Student: What is the target?

Tutor: An NfeD-like C-terminal domain-containing protein from Cyanobacteriota.

Student: Its sequence is: MTNTLATPKRITLFDHPGIAEVVRVISSTERGRVKFKASFWPARFYHPSQSDDCVLPTEQVTVVGIDGITLLVMPIHASAQIA

The starting binder, a nanobody numbered sequentially, is: QVKLEESGGGLVQAGGSLRLSCAASGSVSRIGKVGWFRQAPGKEREFVADILSSLGSTYYADSVKGRFTIYRDNYKNTVYLQMNSLKPEDTAVYYCNALLYNTTLEYWGQGTQVTVSS

Predicted complex (target, then binder):
Amino acid sequence: MTNTLATPKRITLFDHPGIAEVVRVISSTERGRVKFKASFWPARFYHPSQSDDCVLPTEQVTVVGIDGITLLVMPIHASAQIA
Amino acid sequence: QVKLEESGGGLVQAGGSLRLSCAASGSVSRIGKVGWFRQAPGKEREFVADILSSLGSTYYADSVKGRFTIYRDNYKNTVYLQMNSLKPEDTAVYYCNALLYNTTLEYWGQGTQVTVSS
Repeated sequence: MTNTLATPKRITLFDHPGIAEVVRVISSTERGRVKFKASFWPARFYHPSQSDDCVLPTEQVTVVGIDGITLLVMPIHASAQIA
Repeated sequence: QVKLEESGGGLVQAGGSLRLSCAASGSVSRIGKVGWFRQAPGKEREFVADILSSLGSTYYADSVKGRFTIYRDNYKNTVYLQMNSLKPEDTAVYYCNALLYNTTLEYWGQGTQVTVSS
């Protein structure tokens, strides 16, 4: 049985997702920019083809991973509750 | 190290349903996502659906949206793919795949055959 890496781009998922502030809009068709851990990073949605919305500057996103230097982000879940 | 075992494949008539299971064992707490891919004879392996462990977010290929549902049972360390309204073009070997946190290492199951007859 061969299980070689013949599939999509290499990404890394973080075991502790973070929060970043959007400084340039992120949409399904455009990667944007976020401030994260005192630095600015390019950012795109984890699955951009499945998002109809964009996230505007000053809004927050969840940082779930990275692809090269581009952070993989998701909109903050609207129904999430802080304990 | 993670081991993945698919089950639930079989022969079904068009319009029917099947539920695939992907049971994970080993270092299951390190799994960052589980996905389903499929490969029909003579075609490249294609993405079907995935689910992120931390947020529970799900994503689907356009060809299966509204017909397939991916979900997880954390108590059983099992991810399911419910496939409804099956079509002959869904015929393929279905593979589950896991990506661990903080690495690019992927783990694959051996696959389960799904055959949809007209």

Where does it sit?

Tutor: Against the target's R10 to P17 loop, Y46, H47, Q50, and strand residues T62 and M74. All structures and outcomes here are model predictions and may not reflect real binding.

Student: Take K to F at position 33 in CDR1 and L to Y at position 52 in CDR2. K33 touches the target's L13, and L52 its Y46 and M74. Is this predicted to be deleterious?

Tutor: No, advantageous, so this variant becomes the incumbent, our best so far. The pose shifts: F33 meets the target's L13, Y46, V64 and M74, and Y52 its P17, V64 and M74. The rings probably cover this hydrophobic patch better.

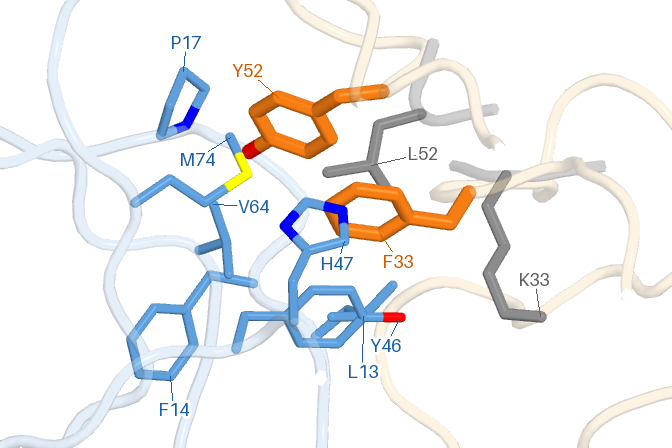
Replacements at 33 and 52 near target L13, V64 and M74, with old side chains gray, new ones orange and target residues blue. The close-ups each come from a single predicted structure, whose polar contacts are dashed; the description keeps to bonds found in a majority of the models.

Student: Next, F to V at position 33, on that patch, and Y to R at position 59, which touches target H47. Does predicted binding go down?

Tutor: Yes, sharply, and no reliable pose emerges. Losing either ring could be responsible.

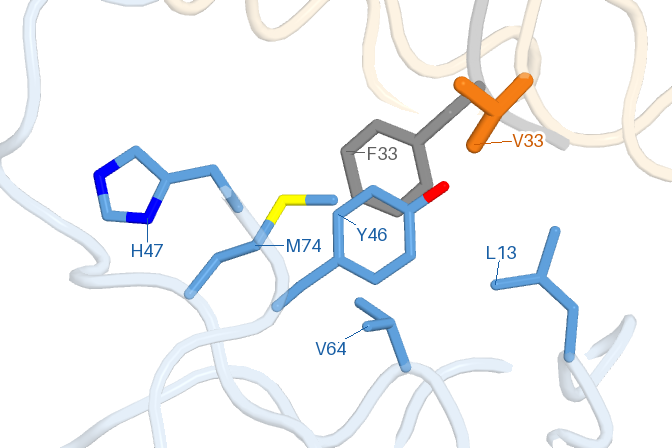
F to V at position 33, near target L13, Y46 and V64.

Student: Consider F to I at position 33 with L to R at position 99, where CDR3 touches target I11, L13 and Y46. Is binding predicted to be tighter than the incumbent's?

Tutor: No, weaker. The pose shifts and R99 hydrogen-bonds to target Y46, but I33 misses V64 and M74, perhaps for lack of reach.

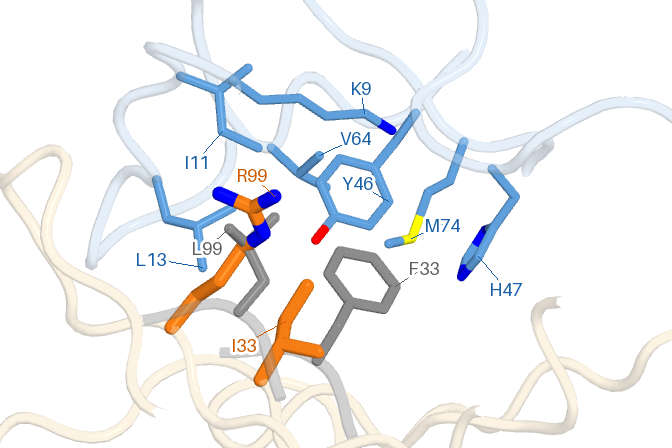
Replacements at 33 and 99, near target I11, L13 and Y46.

Student: What about L to I at position 100, which grazes target L13, and T to G at position 104, which packs and backbone-bonds against target K9? Is the predicted effect harmful?

Tutor: No, about neutral, and the incumbent stays. I100 still only grazes, and G104 keeps the backbone bond, which needs no side chain.

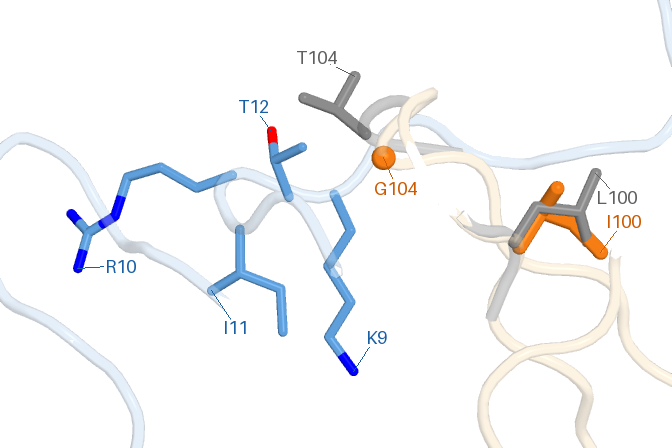
Replacements at 100 and 104, near target K9 to T12.

Student: Now G to M at position 56, which has no steady contact, and L to M at position 99, against target I11, L13 and Y46. Does predicted binding fall?

Tutor: Yes, greatly. M99 keeps only L13, and M56 finds no steady partner. Lost packing may matter, as may losing glycine's flexibility in CDR2.

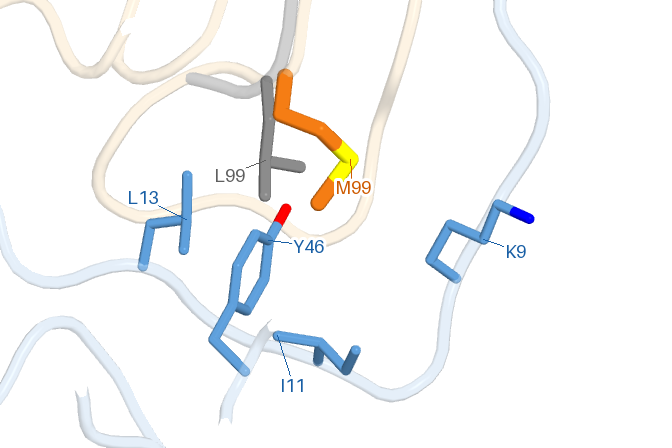
L to M at position 99, near target I11, L13 and Y46.

Student: Take L to R at position 99 again, with N to G at position 102, whose side chain hydrogen-bonds to target D15. Is tighter binding expected?

Tutor: Yes, and both replacements carry forward. R99 keeps leucine's packing partners and hydrogen-bonds to target Y46. G102 retains the backbone bond to target L13, and binder R30 gains a salt bridge with D15. This hints that I33 was the earlier liability, though R99 is never tested alone.

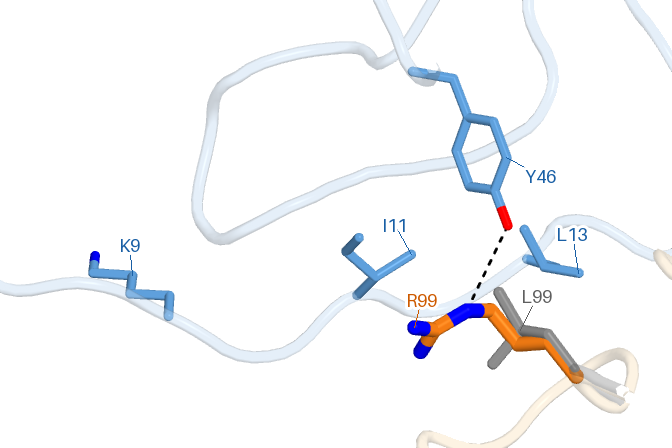
L to R at position 99, near target I11, L13 and Y46.

Student: Then L to V at position 100, grazing target L13, and Y to L at position 101, now touching target D15. Deleterious, in the prediction?

Tutor: No, advantageous, giving a new incumbent. V100 still just grazes, while L101 packs on target L13, and binder T103 gains a backbone bond to that same residue. The smaller side chains may let the two backbones pair more closely.

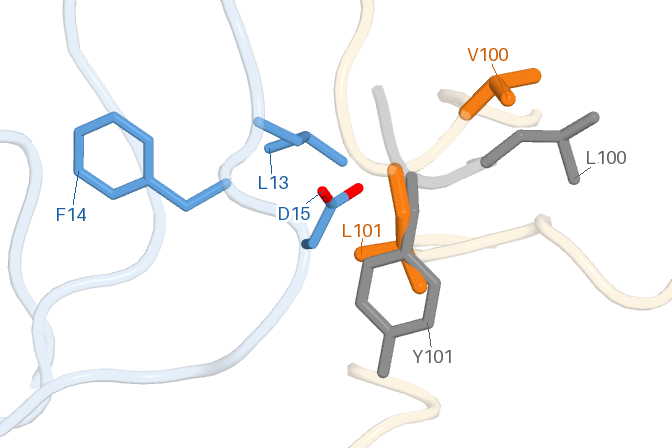
Replacements at 100 and 101, near target L13, F14 and D15.

Student: Next, F to Y at position 33, on the hydrophobic patch, and R to F at position 99, against target I11 and L13. Does modelled binding drop?

Tutor: Yes, steeply, with no dependable pose. The added hydroxyl may suit the patch poorly, or the rigid ring at 99 may not fit.

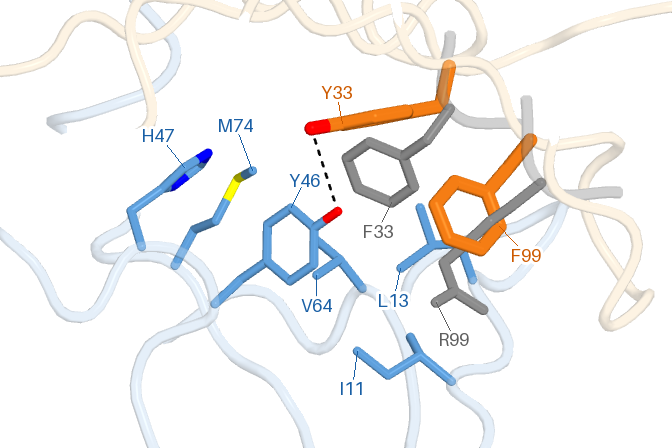
Replacements at 33 and 99, near target I11, L13 and V64.

Student: Suppose F to S at position 33 comes with G to N at position 102, whose backbone bonds to target L13 and D15. Is predicted binding tighter?

Tutor: No, far weaker, and the model cannot place the binder confidently. Earlier incumbents tolerate N102, so suspicion falls on small, polar serine.

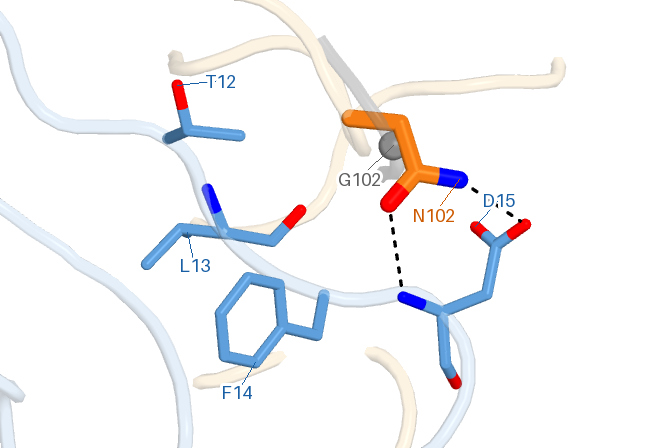
G to N at position 102, near target L13 and D15.

Student: And F to A at position 33, with the same G to N at position 102? Is that expected to hurt?

Tutor: Yes, severely, again without a trustworthy pose. Alanine is nonpolar but probably too small to cover the patch, although N102 could contribute.

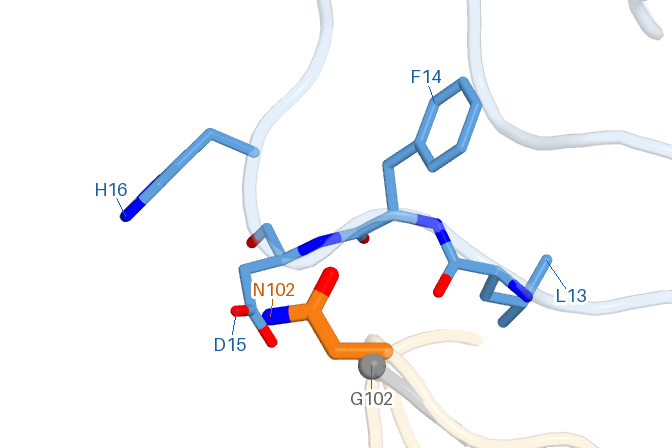
G to N at position 102, overlaid on the earlier pose near target L13 and D15.

Student: Consider G to D at position 32, which brushes target L13, and T to H at position 104, resting on target T12. Does predicted binding decline?

Tutor: Yes, greatly, and no convincing pose remains. Aspartate may be unwelcome beside a leucine, or histidine too bulky, but contacts cannot settle it.

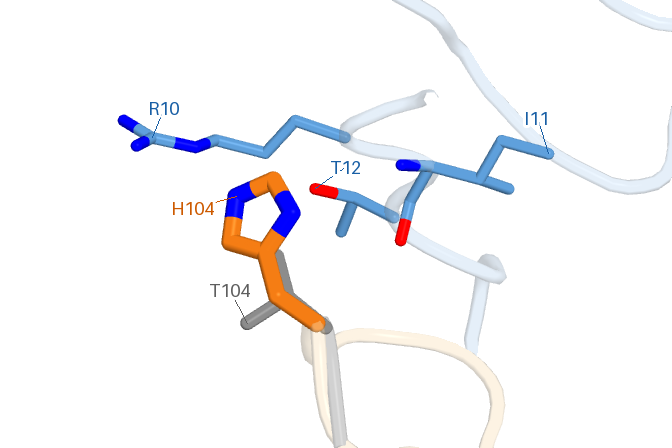
T to H at position 104, overlaid on the earlier pose near target R10 to T12.

Student: Now Y to L at position 52, on target P17, V64 and M74, and L to Y at position 101, on target L13. Tighter than the incumbent, as modelled?

Tutor: No, much weaker. L52 scarcely reaches those three partners. Y101 touches target L13, F14 and D15, but the binder's T103 backbone bond and R30 salt bridge disappear. Both replacements may cost something.

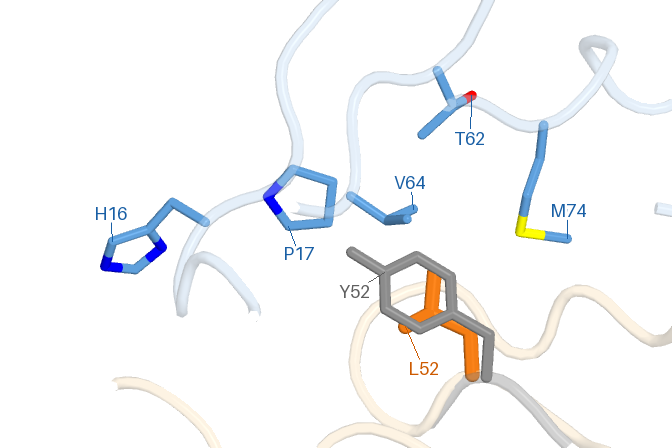
Y to L at position 52, near target P17, V64 and M74.

Student: What of F to K at position 33 and Y to L at position 52, both on target V64 and M74? Is the prediction unfavorable?

Tutor: Yes, strongly, with no settled pose. The starting design has a pose with these same residues, so the altered CDR3 may depend on the rings.

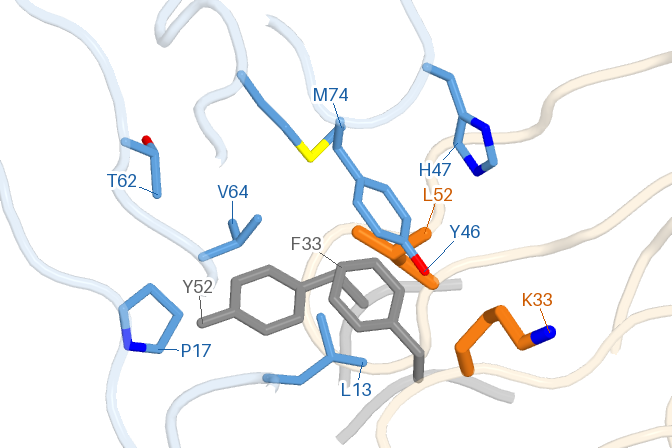
Replacements at 33 and 52, near target P17, V64 and M74.

Student: Take D to T at position 50, which hydrogen-bonds to target H47, and R to M at position 99, against target I11 and L13. Does expected binding go down?

Tutor: Yes, a long way, and the placement becomes uncertain. Threonine may not replace aspartate's bond, but M99 also appears in an earlier poor variant.

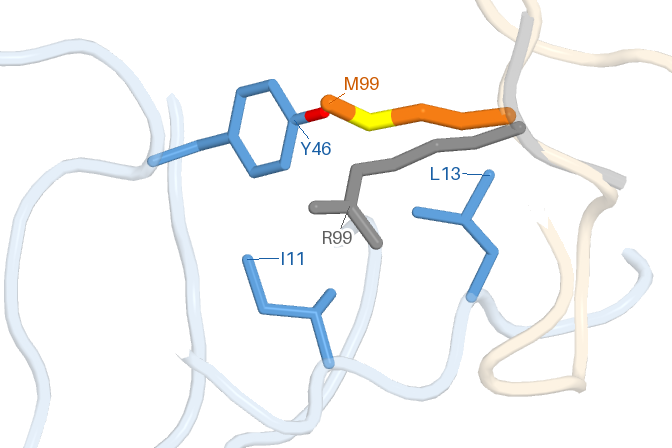
R to M at position 99, overlaid on the earlier pose near target I11 and L13.

Student: Next, S to N at position 54, touching target P17, and R to D at position 99, beside target I11 and L13. Is binding predicted to tighten?

Tutor: No, it weakens greatly. In a shifted pose, N54 hydrogen-bonds to the target's D15 backbone, while D99 bonds to its Y46 and forms a salt bridge with its K9. D99 misses I11, and the new bonds may not repay placing a carboxylate against L13.

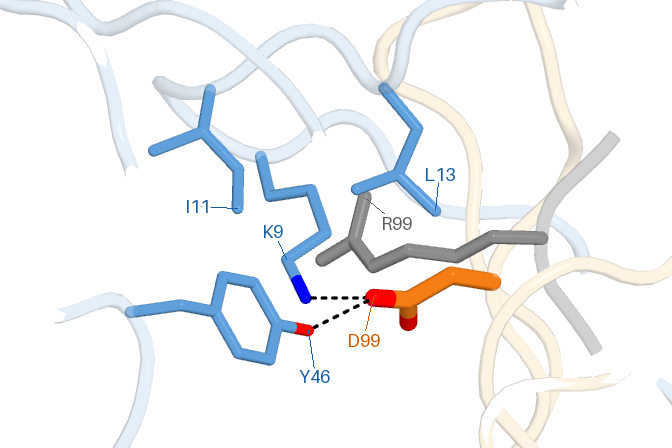
R to D at position 99, near target K9, L13 and Y46.

Student: Try Y to L at position 52, on the patch, with L to N at position 101, on target L13. Is that predicted to be detrimental?

Tutor: Yes, very. L52 again makes only glancing contact, N101 trades target L13 for F14 and D15, and binder T103 loses its backbone bond. Every return to L52 fares badly, though always alongside another replacement.

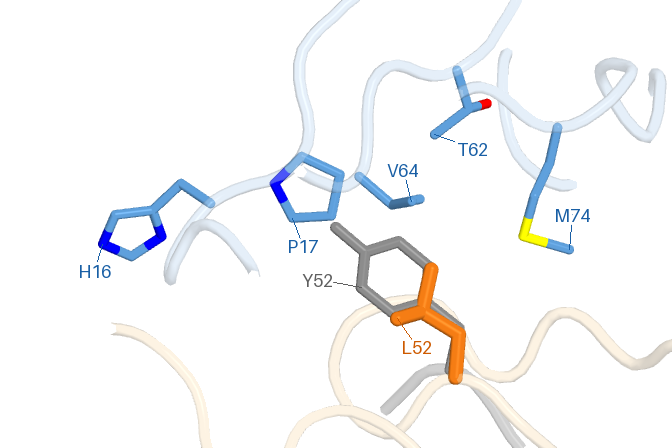
Y to L at position 52, near target P17, V64 and M74.

Student: Consider L to Y at position 55, touching target P17, and T to L at position 103, backbone-bonded to target L13. Does predicted binding decrease?

Tutor: Yes, plainly. Y55 adds target T62, but the pose shifts, L103 loses the backbone bond, and binder R99 and L101 leave L13. That lost packing probably outweighs the gain.

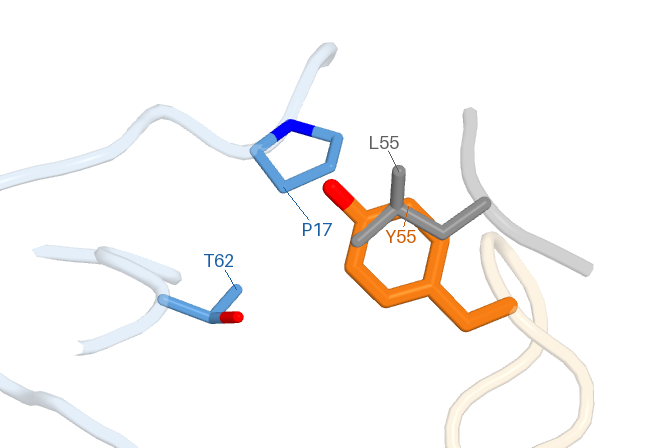
L to Y at position 55, near target P17 and T62.

Student: Which design is best overall?

Tutor: The incumbent with F33, Y52, R99, V100, L101 and G102, predicted to bind far better than the start, with a confidently modelled interface: QVKLEESGGGLVQAGGSLRLSCAASGSVSRIGFVGWFRQAPGKEREFVADIYSSLGSTYYADSVKGRFTIYRDNYKNTVYLQMNSLKPEDTAVYYCNARVLGTTLEYWGQGTQVTVSS

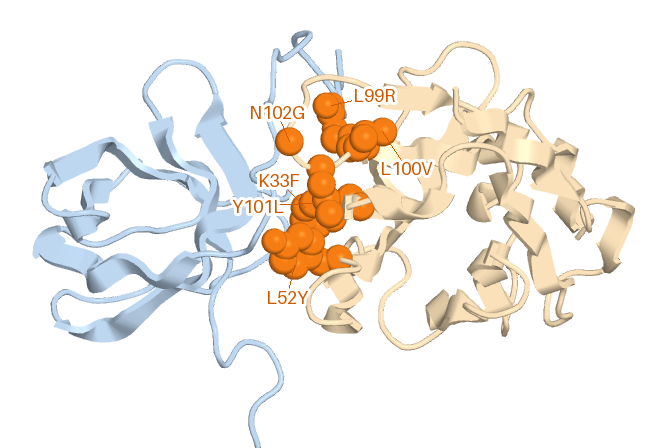
The final complex, target pale blue and binder pale orange, with side chains that differ from the start as orange spheres.

Student: So what does this target want?

Tutor: The predictions favor two aromatic rings: binder F33 over target L13, Y46, V64 and M74, and binder Y52 over target P17, V64 and M74. They also favor CDR3 hugging the target's L13, with arginine at 99, leucine at 101 and backbone bonds from G102 and T103. At the edges, binder R30 pairs with target D15, while binder F47, D50 and Y59 surround target H47.

Since replacements come in pairs, individual blame is tentative. Still, the predictions discourage anything tried at 33 besides phenylalanine, leucine at 52, methionine, phenylalanine or aspartate at 99, and gaining peripheral contacts at the expense of those with target L13.